# Fitting a nanobody to a lysine-rich helix

Lysine poses two chemical problems at once: its tip is charged and likes water, while its stalk is a run of greasy methylene groups. The site considered here, on a MarR family transcriptional regulator from Mammaliicoccus, mixes a row of helical lysines with glutamates and hydrophobic residues. A binder has to accommodate all of them at close quarters.

Target sequence: MESVSVPIRNIVELVVTTKKSKDYVANIKSQFALSFEEIYILVYIYRGEKDCYNVKDIIKQSKFKPYYISKAVQNLKEKGLISKKRNDQDERTVAIQVSKIQHKKIKKLLMEIEAEIL

Starting nanobody: QVQLQESGGGLVQPGGSLTLSCAASGYRDSIYKMGWFRQAPGKENEGVAAILLFINYTTYADSVKGRFTISRDNAKDTVYLRMNSLKPEDTAIYYCASEVVTEDDDVDTIYWGQGTQVTVSS

Backbone model:
């Protein structure tokens, strides 16, 4: 996932920028009950616009520990925002399936978070 | 297609409580948000409370915050509006509404219940 460049040129800017980001994440968690890992996955799906994703690729790109990504995937599945599928040809591959309805729900949810938090 | 079935309205005294319910039938996976609107005599519809059916995110009109609570059952096919500390100004027809997402790029589709009367008077 490509990110917007934010200049951090000294320790004061690092502290201020980091604190502001942590406050946004805390607000999302308190108001929407979504962890940062869950939001990361939703954004990954939103930007990817695919109907299927390999969990292994998400782990690799995010650099979060596999347990945290697996937990977030399970929580999003329980919320109905994504589905899980085991690959019939590769037993060790777990895929995320995202229907057209789920894509629209994810888009609306992300826009609502933006409106409320930013 | 979503159909909404409301219940729980009635007459109560000031300070009393009522719980409205709204059962959704049809294709529930298409529902993004459910909520309650109300219309008092001579006034426009106003939003009262809303809940997303897939996460615990609720919103309330300022006039009902702290007195009303919206919730959903575990199956997510029924939403409730628990109304406490009712005032005469809460008297209105209360409508359940659902916001539905479709596979087509249509404008948001809102389905409405028939409405249930809540009357708060001595």
């Amino acid at each position: 996932m490509e990110s917007v460049s934010v200049p951090i040129r000294n320790i004061v800017e690092l502290v201020v920028t980091t604190k502001k980001s942590k406050d946004y994440v805390a607000n999302i968690k308190s108001q929407f009950a979504l962890s940062f890992e869950e939001i990361y996955i939703l954004v990954y799906i939103y930007r990817g616009e695919k109907d299927c994703y390999n969990v292994k690729d998400i782990i690799k790109q995010s650099k979060f520990k596999p347990y945290y990504i697996s937990k977030a995937v399970q929580n999003l599945k329980e919320k109905g925002l994504i589905s899980k599928k085991r690959n019939d040809q590769d037993e060790r591959t777990v895929a995320i399936q995202v229907s057209k309805i789920q894509h629209k729900k994810i888009k609306k949810l992300l826009m609502e978070i933006e409106a409320e938090i930013l | 297609q979503v159909q909404l079935q409301e219940s729980g309205g009635g007459l109560v005294q000031p300070g009393g409580s009522l719980t409205l319910s709204c059962a959704a039938s049809g294709y529930r996976d298409s529902i993004y948000k459910m909520g309650w609107f109300r219309q008092a005599p001579g006034k426009e519809n106003e939003g009262v409370a809303a809940i997303l059916l897939f996460i615990n995110y609720t919103t309330y009109a300022d006039s009902v915050k702290g007195r009303f609570t919206i919730s959903r059952d575990n199956a997510k096919d029924t939403v409730y509006l628990r109304m406490n500390s009712l005032k005469p100004e809460d008297t209105a027809i209360y409508y359940c509404a659902s916001e539905v997402v479709t596979e087509d790029d249509d404008v948001d589709t809102i389905y409405w219940g028939q409405g249930t009367q809540v009357t708060v008077s001595s």

Every structure and effect on binding below is a computed estimate, presumably sensible but never measured. Numbering is sequential along each chain rather than by an antibody scheme. Each design is made from, and compared with, the parent sequence, meaning the best one so far.

## The aromatic residues around target Leu109

What happens with Tyr32Asp in the binding loop CDR1 and Glu103Ile in CDR3?

Prediction: The effect is strongly negative. In the parent, Tyr32 lies against target Lys105, Lys108 and Leu109, hydrogen bonding to the helix backbone and Glu112, while Glu103 rests on target Lys100 and Ile101. The mutant cannot be placed reliably, so blaming the lost ring is only an inference.

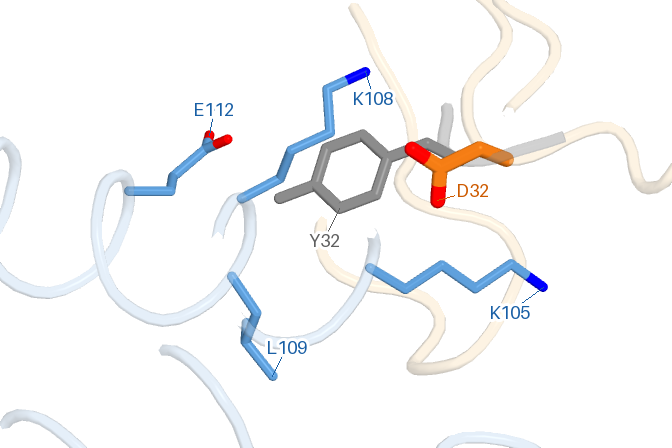
Tyr32Asp, with the old side chain gray, the new one orange, and target Lys105, Lys108, Leu109 and Glu112 blue. The close-ups each come from a single predicted structure, whose polar contacts are dashed; a bond that most other predictions lack is treated as absent in the text.

How about Phe54Val in CDR2 with Asp108Ile in CDR3?

Prediction: This design is expected to bind worse. Phe54 spans target Leu81 and Leu109, but valine reaches only Leu81. Isoleucine cannot keep the aspartate's salt bridge to target Lys108, and binder Tyr32 also loses some contact. Either mutation could be responsible.

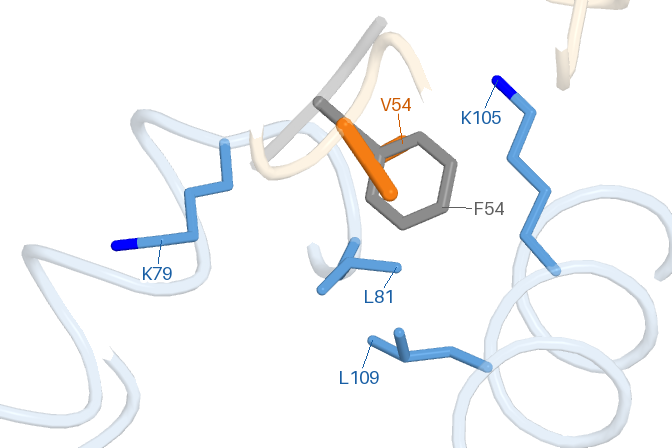
Phe54Val beside target Lys79, Leu81, Lys105 and Leu109.

What do Ile31Leu and Tyr32Leu do to CDR1?

Prediction: The modelled effect is negative. Leu32 still meets target Lys105 and Lys108 but gives up Leu109 and tyrosine's hydrogen bonds, and binder Asp108 loses its salt bridge. Position 31 has little contact to lose, which suggests that the missing ring matters more.

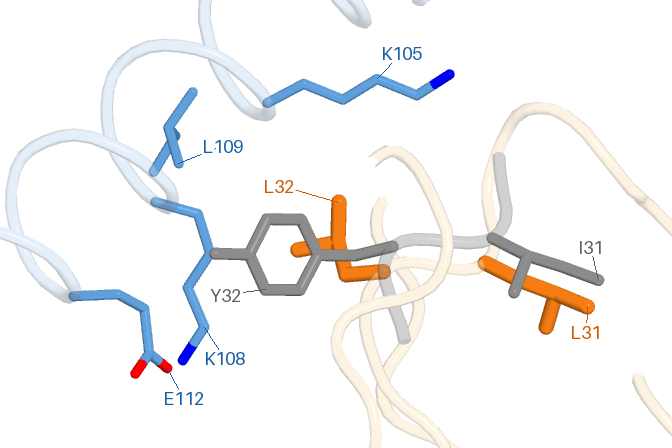
Tyr32Leu and Ile31Leu with target Lys105, Lys108, Leu109 and Glu112.

## CDR2 and the patch around target Phe32

What follows from Asp29Glu in CDR1 and Ile55Val in CDR2?

Prediction: Computed binding is essentially unchanged, and the parent sequence stays. Position 29 keeps its backbone hydrogen bond to target Lys105, a bond that needs no particular side chain. Val55 retains target Lys79 and Leu109 while trading Phe32 for Leu34, apparently an even exchange.

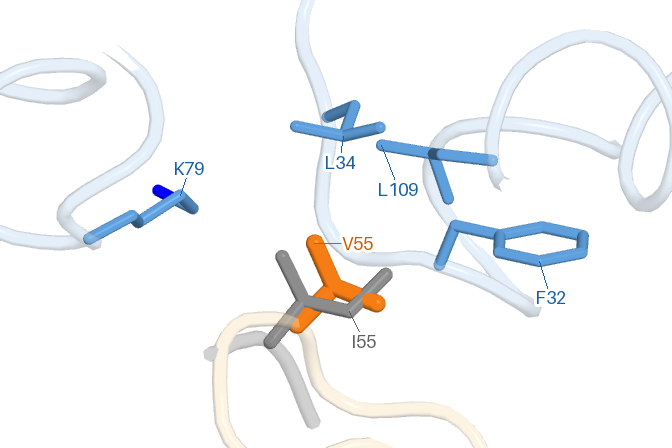
Ile55Val among target Phe32, Leu34, Lys79 and Leu109.

And Ser30Met in CDR1 with Tyr57Trp in CDR2?

Prediction: The effect is about neutral, and neither mutation is kept. Met30 settles against target Ile101, which serine only grazes. Trp57 stays on target Phe32 and also reaches Glu112. The extra contact brings no evident benefit.

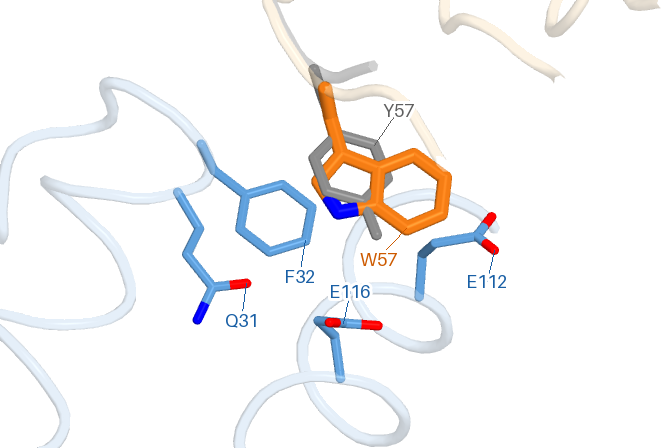
Tyr57Trp near target Gln31, Phe32, Glu112 and Glu116.

## Along the target helix from Lys104 to Glu112

How does the site respond to Tyr32His in CDR1 and Leu52Glu in CDR2?

Prediction: The nanobody is expected to bind far worse, and no dependable complex emerges. Histidine is smaller and more polar than the tyrosine lying on the helix. Leu52 skims target Leu109 and Glu112, so a glutamate there might be repelled.

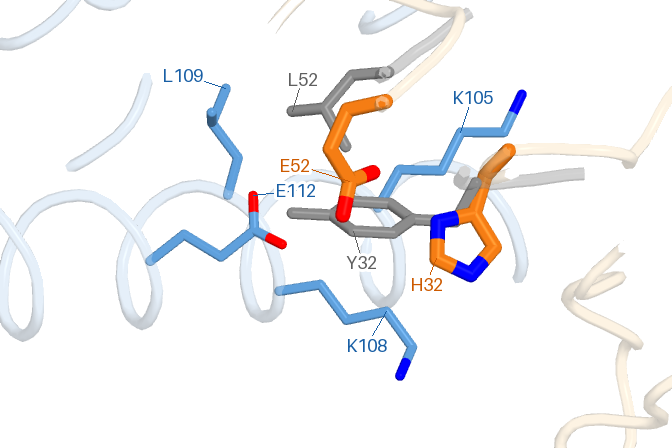
Tyr32His and Leu52Glu with target Lys105, Lys108, Leu109 and Glu112.

What about Leu52Ile in CDR2 with Thr102Asn in CDR3?

Prediction: The effect is positive, and both mutations enter the parent sequence. Ile52 is as marginal against target Leu109 and Glu112 as leucine, and Asn102 preserves a backbone hydrogen bond to target Lys104. Binder Phe54 shifts from target Leu109 to Lys105, but the contacts do not really explain the gain.

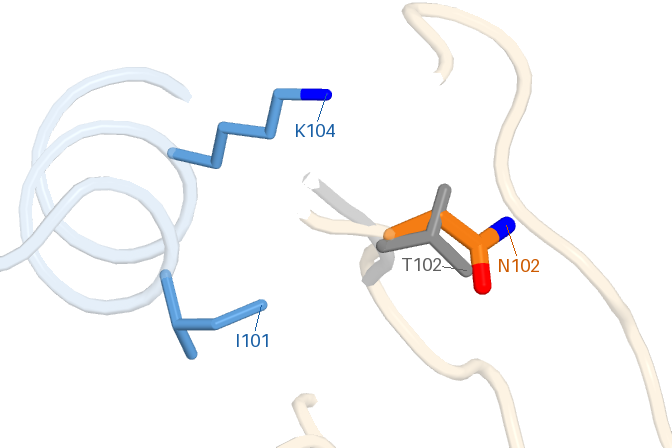
Thr102Asn beside target Ile101 and Lys104.

Where do Tyr32Phe in CDR1 and Val100Ser in CDR3 lead?

Prediction: This design is modelled to bind better and becomes the parent. Phenylalanine gives up tyrosine's hydrogen bonds yet covers target Lys105, Lys108, Leu109 and Glu112. Binder Tyr27 and Ile52 now rest on target Ile101 and Glu112, respectively. Position 100 has no lasting contact either way, though it could act indirectly. The ring seems to matter more than the hydroxyl.

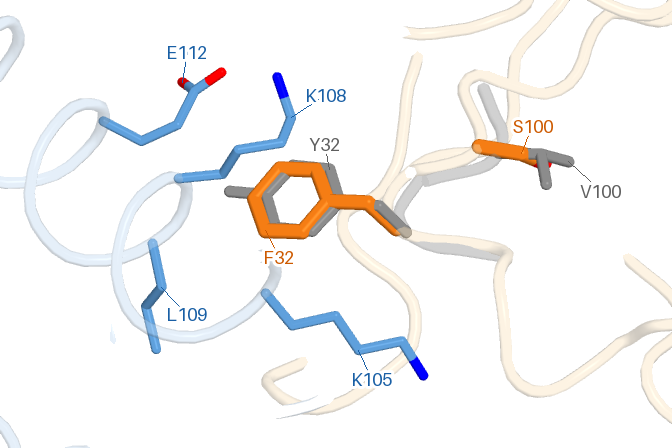
Tyr32Phe and Val100Ser with target Lys105, Lys108, Leu109 and Glu112.

What comes of Ile52Tyr in CDR2 and Asp106Glu in CDR3?

Prediction: Modelled binding is much worse. Tyr52 adds a hydrogen bond to target Glu112, but binder Lys33 loses its salt bridge to that residue. Glu106 also drops the aspartate's salt bridge to target Lys104, despite having the same charge. The new bond probably cannot repay those losses.

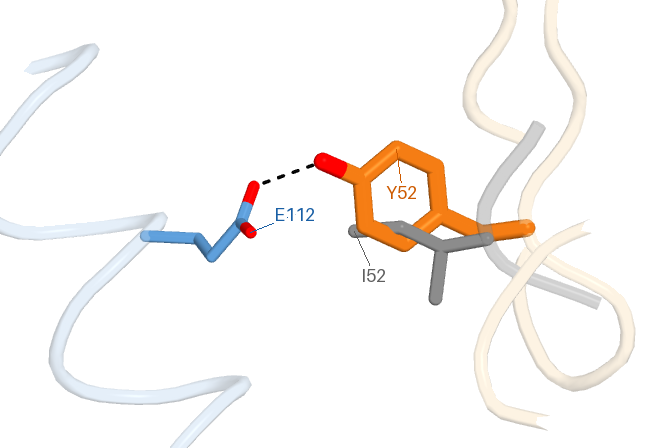
Ile52Tyr next to target Glu112.

How do Lys33Arg in CDR1 and Asp105Ser in CDR3 fare?

Prediction: Their effect is positive, so both are carried forward. Arg33 maintains the salt bridge to target Glu112, although it sits near the positive Lys108. Ser105 keeps a backbone hydrogen bond to target Lys104. Binder Phe32 and Val101 actually shed some packing, leaving the improvement without a clear structural explanation.

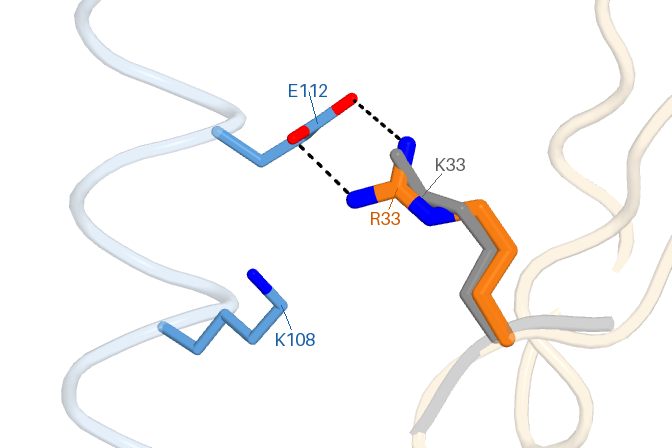
Lys33Arg with target Lys108 and Glu112.

## The side chains surrounding target Lys108

What is the effect of Phe32Trp in CDR1 with Ile55Leu in CDR2?

Prediction: It is strongly negative. Trp32 keeps target Lys108 but exchanges Leu109 for Lys105, while Leu55 leaves target Phe32 for Leu109. Binder Tyr27, Ile52 and Glu99 lose packing, though new backbone hydrogen bonds appear elsewhere. The larger ring may change how the loops sit.

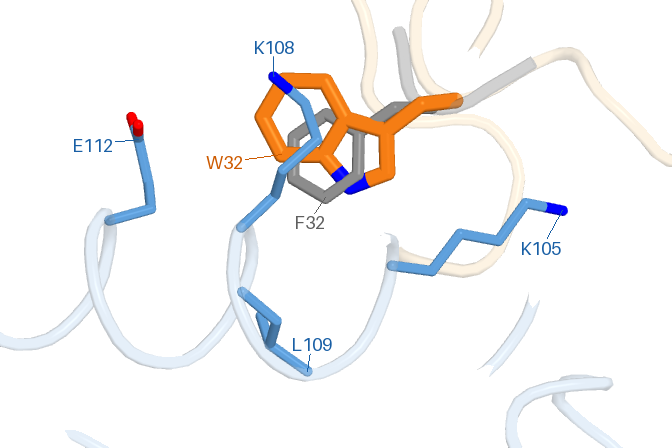
Binder Phe32Trp against target Lys105, Lys108, Leu109 and Glu112.

What if CDR1 takes Phe32Asp and Arg33Thr?

Prediction: Far worse binding is expected, with no trustworthy placement on the target. The mutations remove both the ring on target Lys108 and Leu109 and the positive partner of Glu112. An aspartate near that target glutamate plausibly adds repulsion.

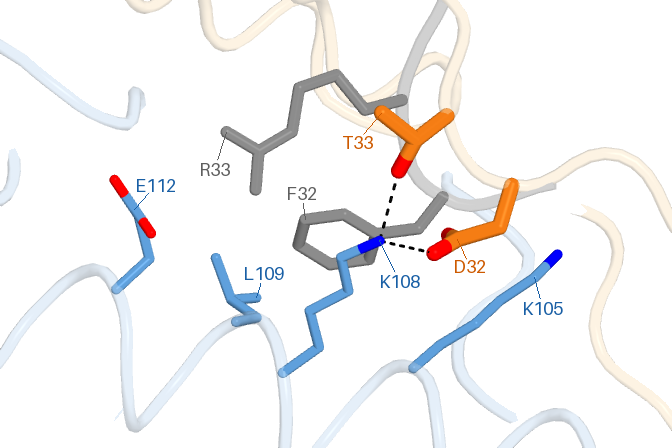
Binder Phe32Asp and Arg33Thr with target Lys105, Lys108, Leu109 and Glu112.

How do Phe54Tyr in CDR2 and Glu99Asp in CDR3 compare with the parent?

Prediction: The pair has a negative effect. Tyr54 keeps target Lys105 and picks up Lys79 but leaves Leu81 and Leu109, perhaps because its hydroxyl suits leucines poorly. The shorter Asp99 still pairs with target Lys108 but no longer lies along it. Binder Asp106 also loses a salt bridge to target Lys107.

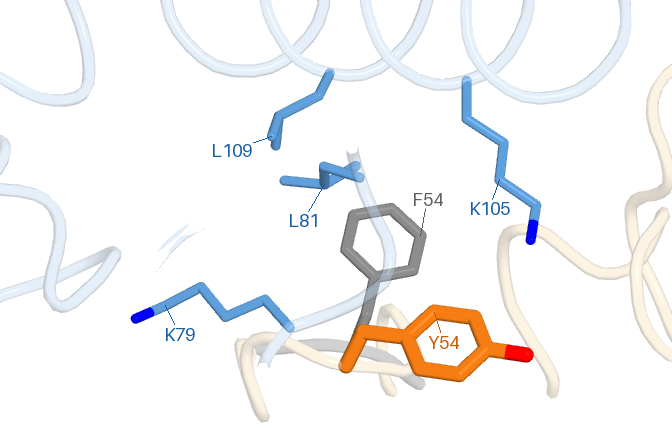
Phe54Tyr among target Lys79, Leu81, Lys105 and Leu109.

What results from Arg33Pro in CDR1 and Glu99Asn in CDR3?

Prediction: The design is computed to bind much worse, and its position on the target is uncertain. Neither new residue can replace the parent's salt bridges, from Arg33 to target Glu112 and from Glu99 to target Lys108. Proline may also distort the backbone.

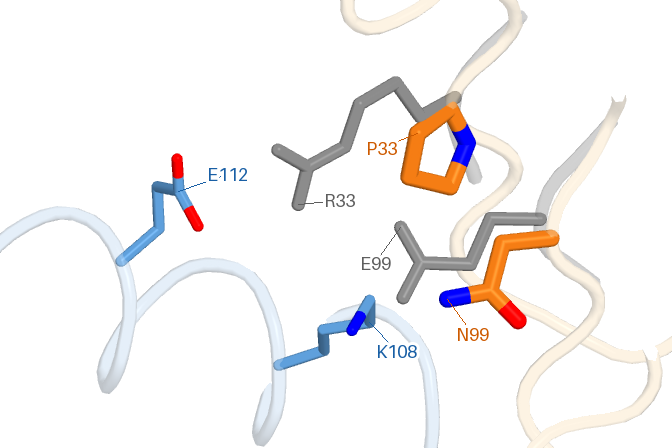
Arg33Pro and Glu99Asn laid onto the parent's pose, with target Lys108 and Glu112.

## Across the site, from target Gln31 to Lys100

What happens when Asp29Glu in CDR1 joins Leu53Thr, Asn56Gly and Tyr57Arg in CDR2?

Prediction: Better binding is expected, and all four join the parent sequence. Tyr57 rests on target Gln31 and Phe32 and hydrogen bonds to Glu116. Arginine preserves that packing, forms a salt bridge with Glu116, and hydrogen bonds to Gln31's side chain and backbone. Glu29 keeps its backbone bond to target Lys105, and binder Ile31 gains one. Positions 53 and 56 make no persistent contact, so Arg57 is the likeliest contributor, although no design isolates it.

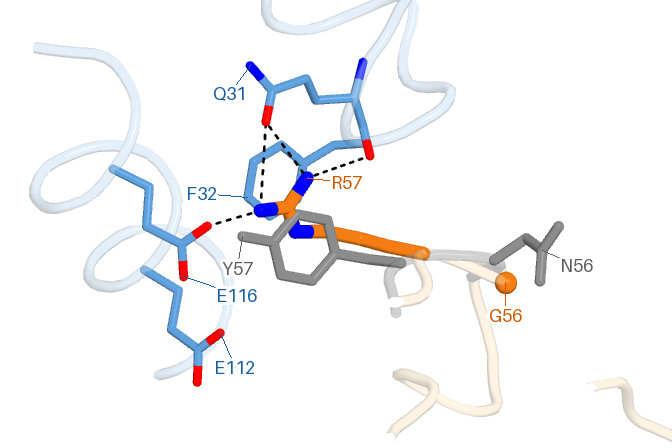
Tyr57Arg and Asn56Gly with target Gln31, Phe32, Glu112 and Glu116.

How does Phe32Trp in CDR1 behave alongside Glu103Gly in CDR3?

Prediction: The effect is large and negative. Trp32 holds target Lys105, Lys108 and Leu109 but loses Glu112. Glycine only brushes target Lys100 and Ile101, where glutamate packs, and may loosen CDR3. Both designs containing Trp32 fare badly, casting suspicion on its bulk, but each carries a second mutation.

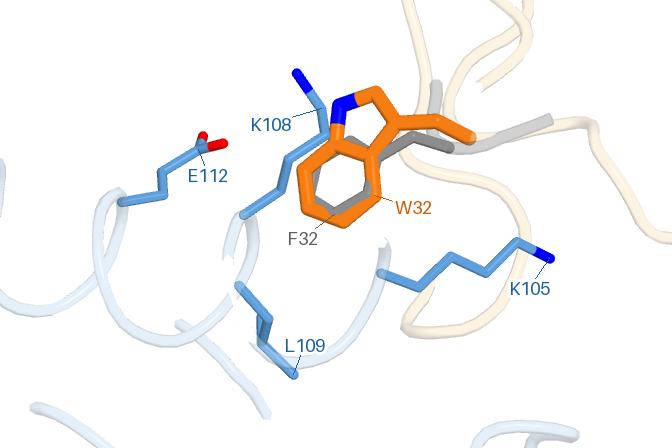
Binder Phe32Trp with target Lys105, Lys108, Leu109 and Glu112.

What do Phe54Ala and Ile55Arg do in CDR2?

Prediction: This design is expected to bind far worse, and it yields no reliable bound arrangement. In the parent, Phe54 touches target Leu81 and Lys105, and Ile55 touches target Phe32 and Lys79. Removing the ring and putting a positive charge near those residues probably spoils a hydrophobic fit.

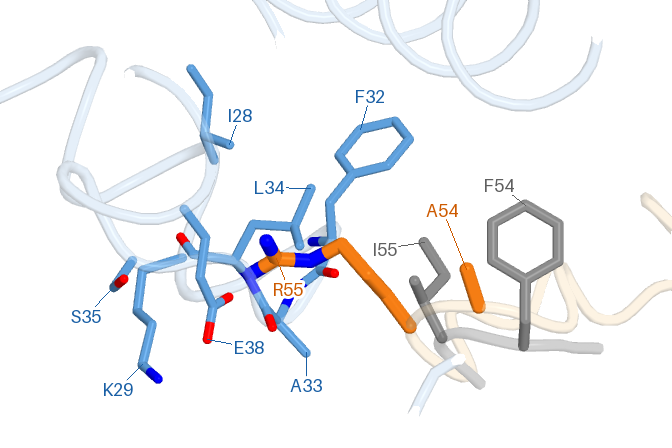
Ile55Arg and Phe54Ala with target residues including Ile28, Phe32, Leu34 and Glu38.

## The whole interface

The best design is the one that introduces Arg57, and it is predicted to bind far better than the starting nanobody, with a confidently modelled interface. It carries Asp29Glu, Tyr32Phe, Lys33Arg, Leu52Ile, Leu53Thr, Asn56Gly, Tyr57Arg, Val100Ser, Thr102Asn and Asp105Ser.

Final sequence: QVQLQESGGGLVQPGGSLTLSCAASGYRESIFRMGWFRQAPGKENEGVAAIITFIGRTTYADSVKGRFTISRDNAKDTVYLRMNSLKPEDTAIYYCASESVNEDSDVDTIYWGQGTQVTVSS

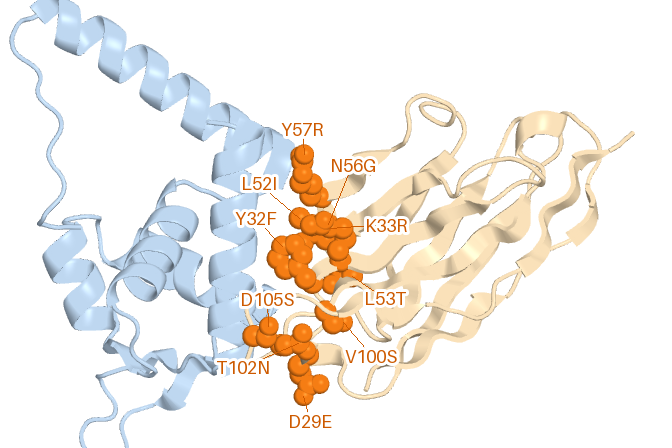
The final complex, with the target pale blue, the binder pale orange, and side chains that differ from the start as orange spheres.

What does this target want? Mutations always arrive together here, so preferences at single positions are inferences. The predictions favor a hydrophobic center: phenylalanine at binder position 32, lying across target Leu109 and the stalks of Lys105 and Lys108, with Phe54 on target Leu81 and a branched aliphatic residue, isoleucine or valine, at 55.

Around that center, they favor complementary charges. Binder Arg33 and Arg57 meet target Glu112 and Glu116. In CDR3, Glu99 and Asp108 pair with target Lys108, Asp106 pairs with target Lys104 and Lys107, and Glu103 lies against target Lys100 and Ile101. Binder positions 29, 102 and 105, which bond through the backbone, accept the substitutions tried.

The predictions argue against acidic, aliphatic, histidine or tryptophan side chains at binder position 32, glutamate or tyrosine at 52, a smaller or hydroxylated residue at 54, and arginine at 55. They also favor keeping the salt bridges intact with side chains of suitable length, since even a swap between aspartate and glutamate can cost a contact.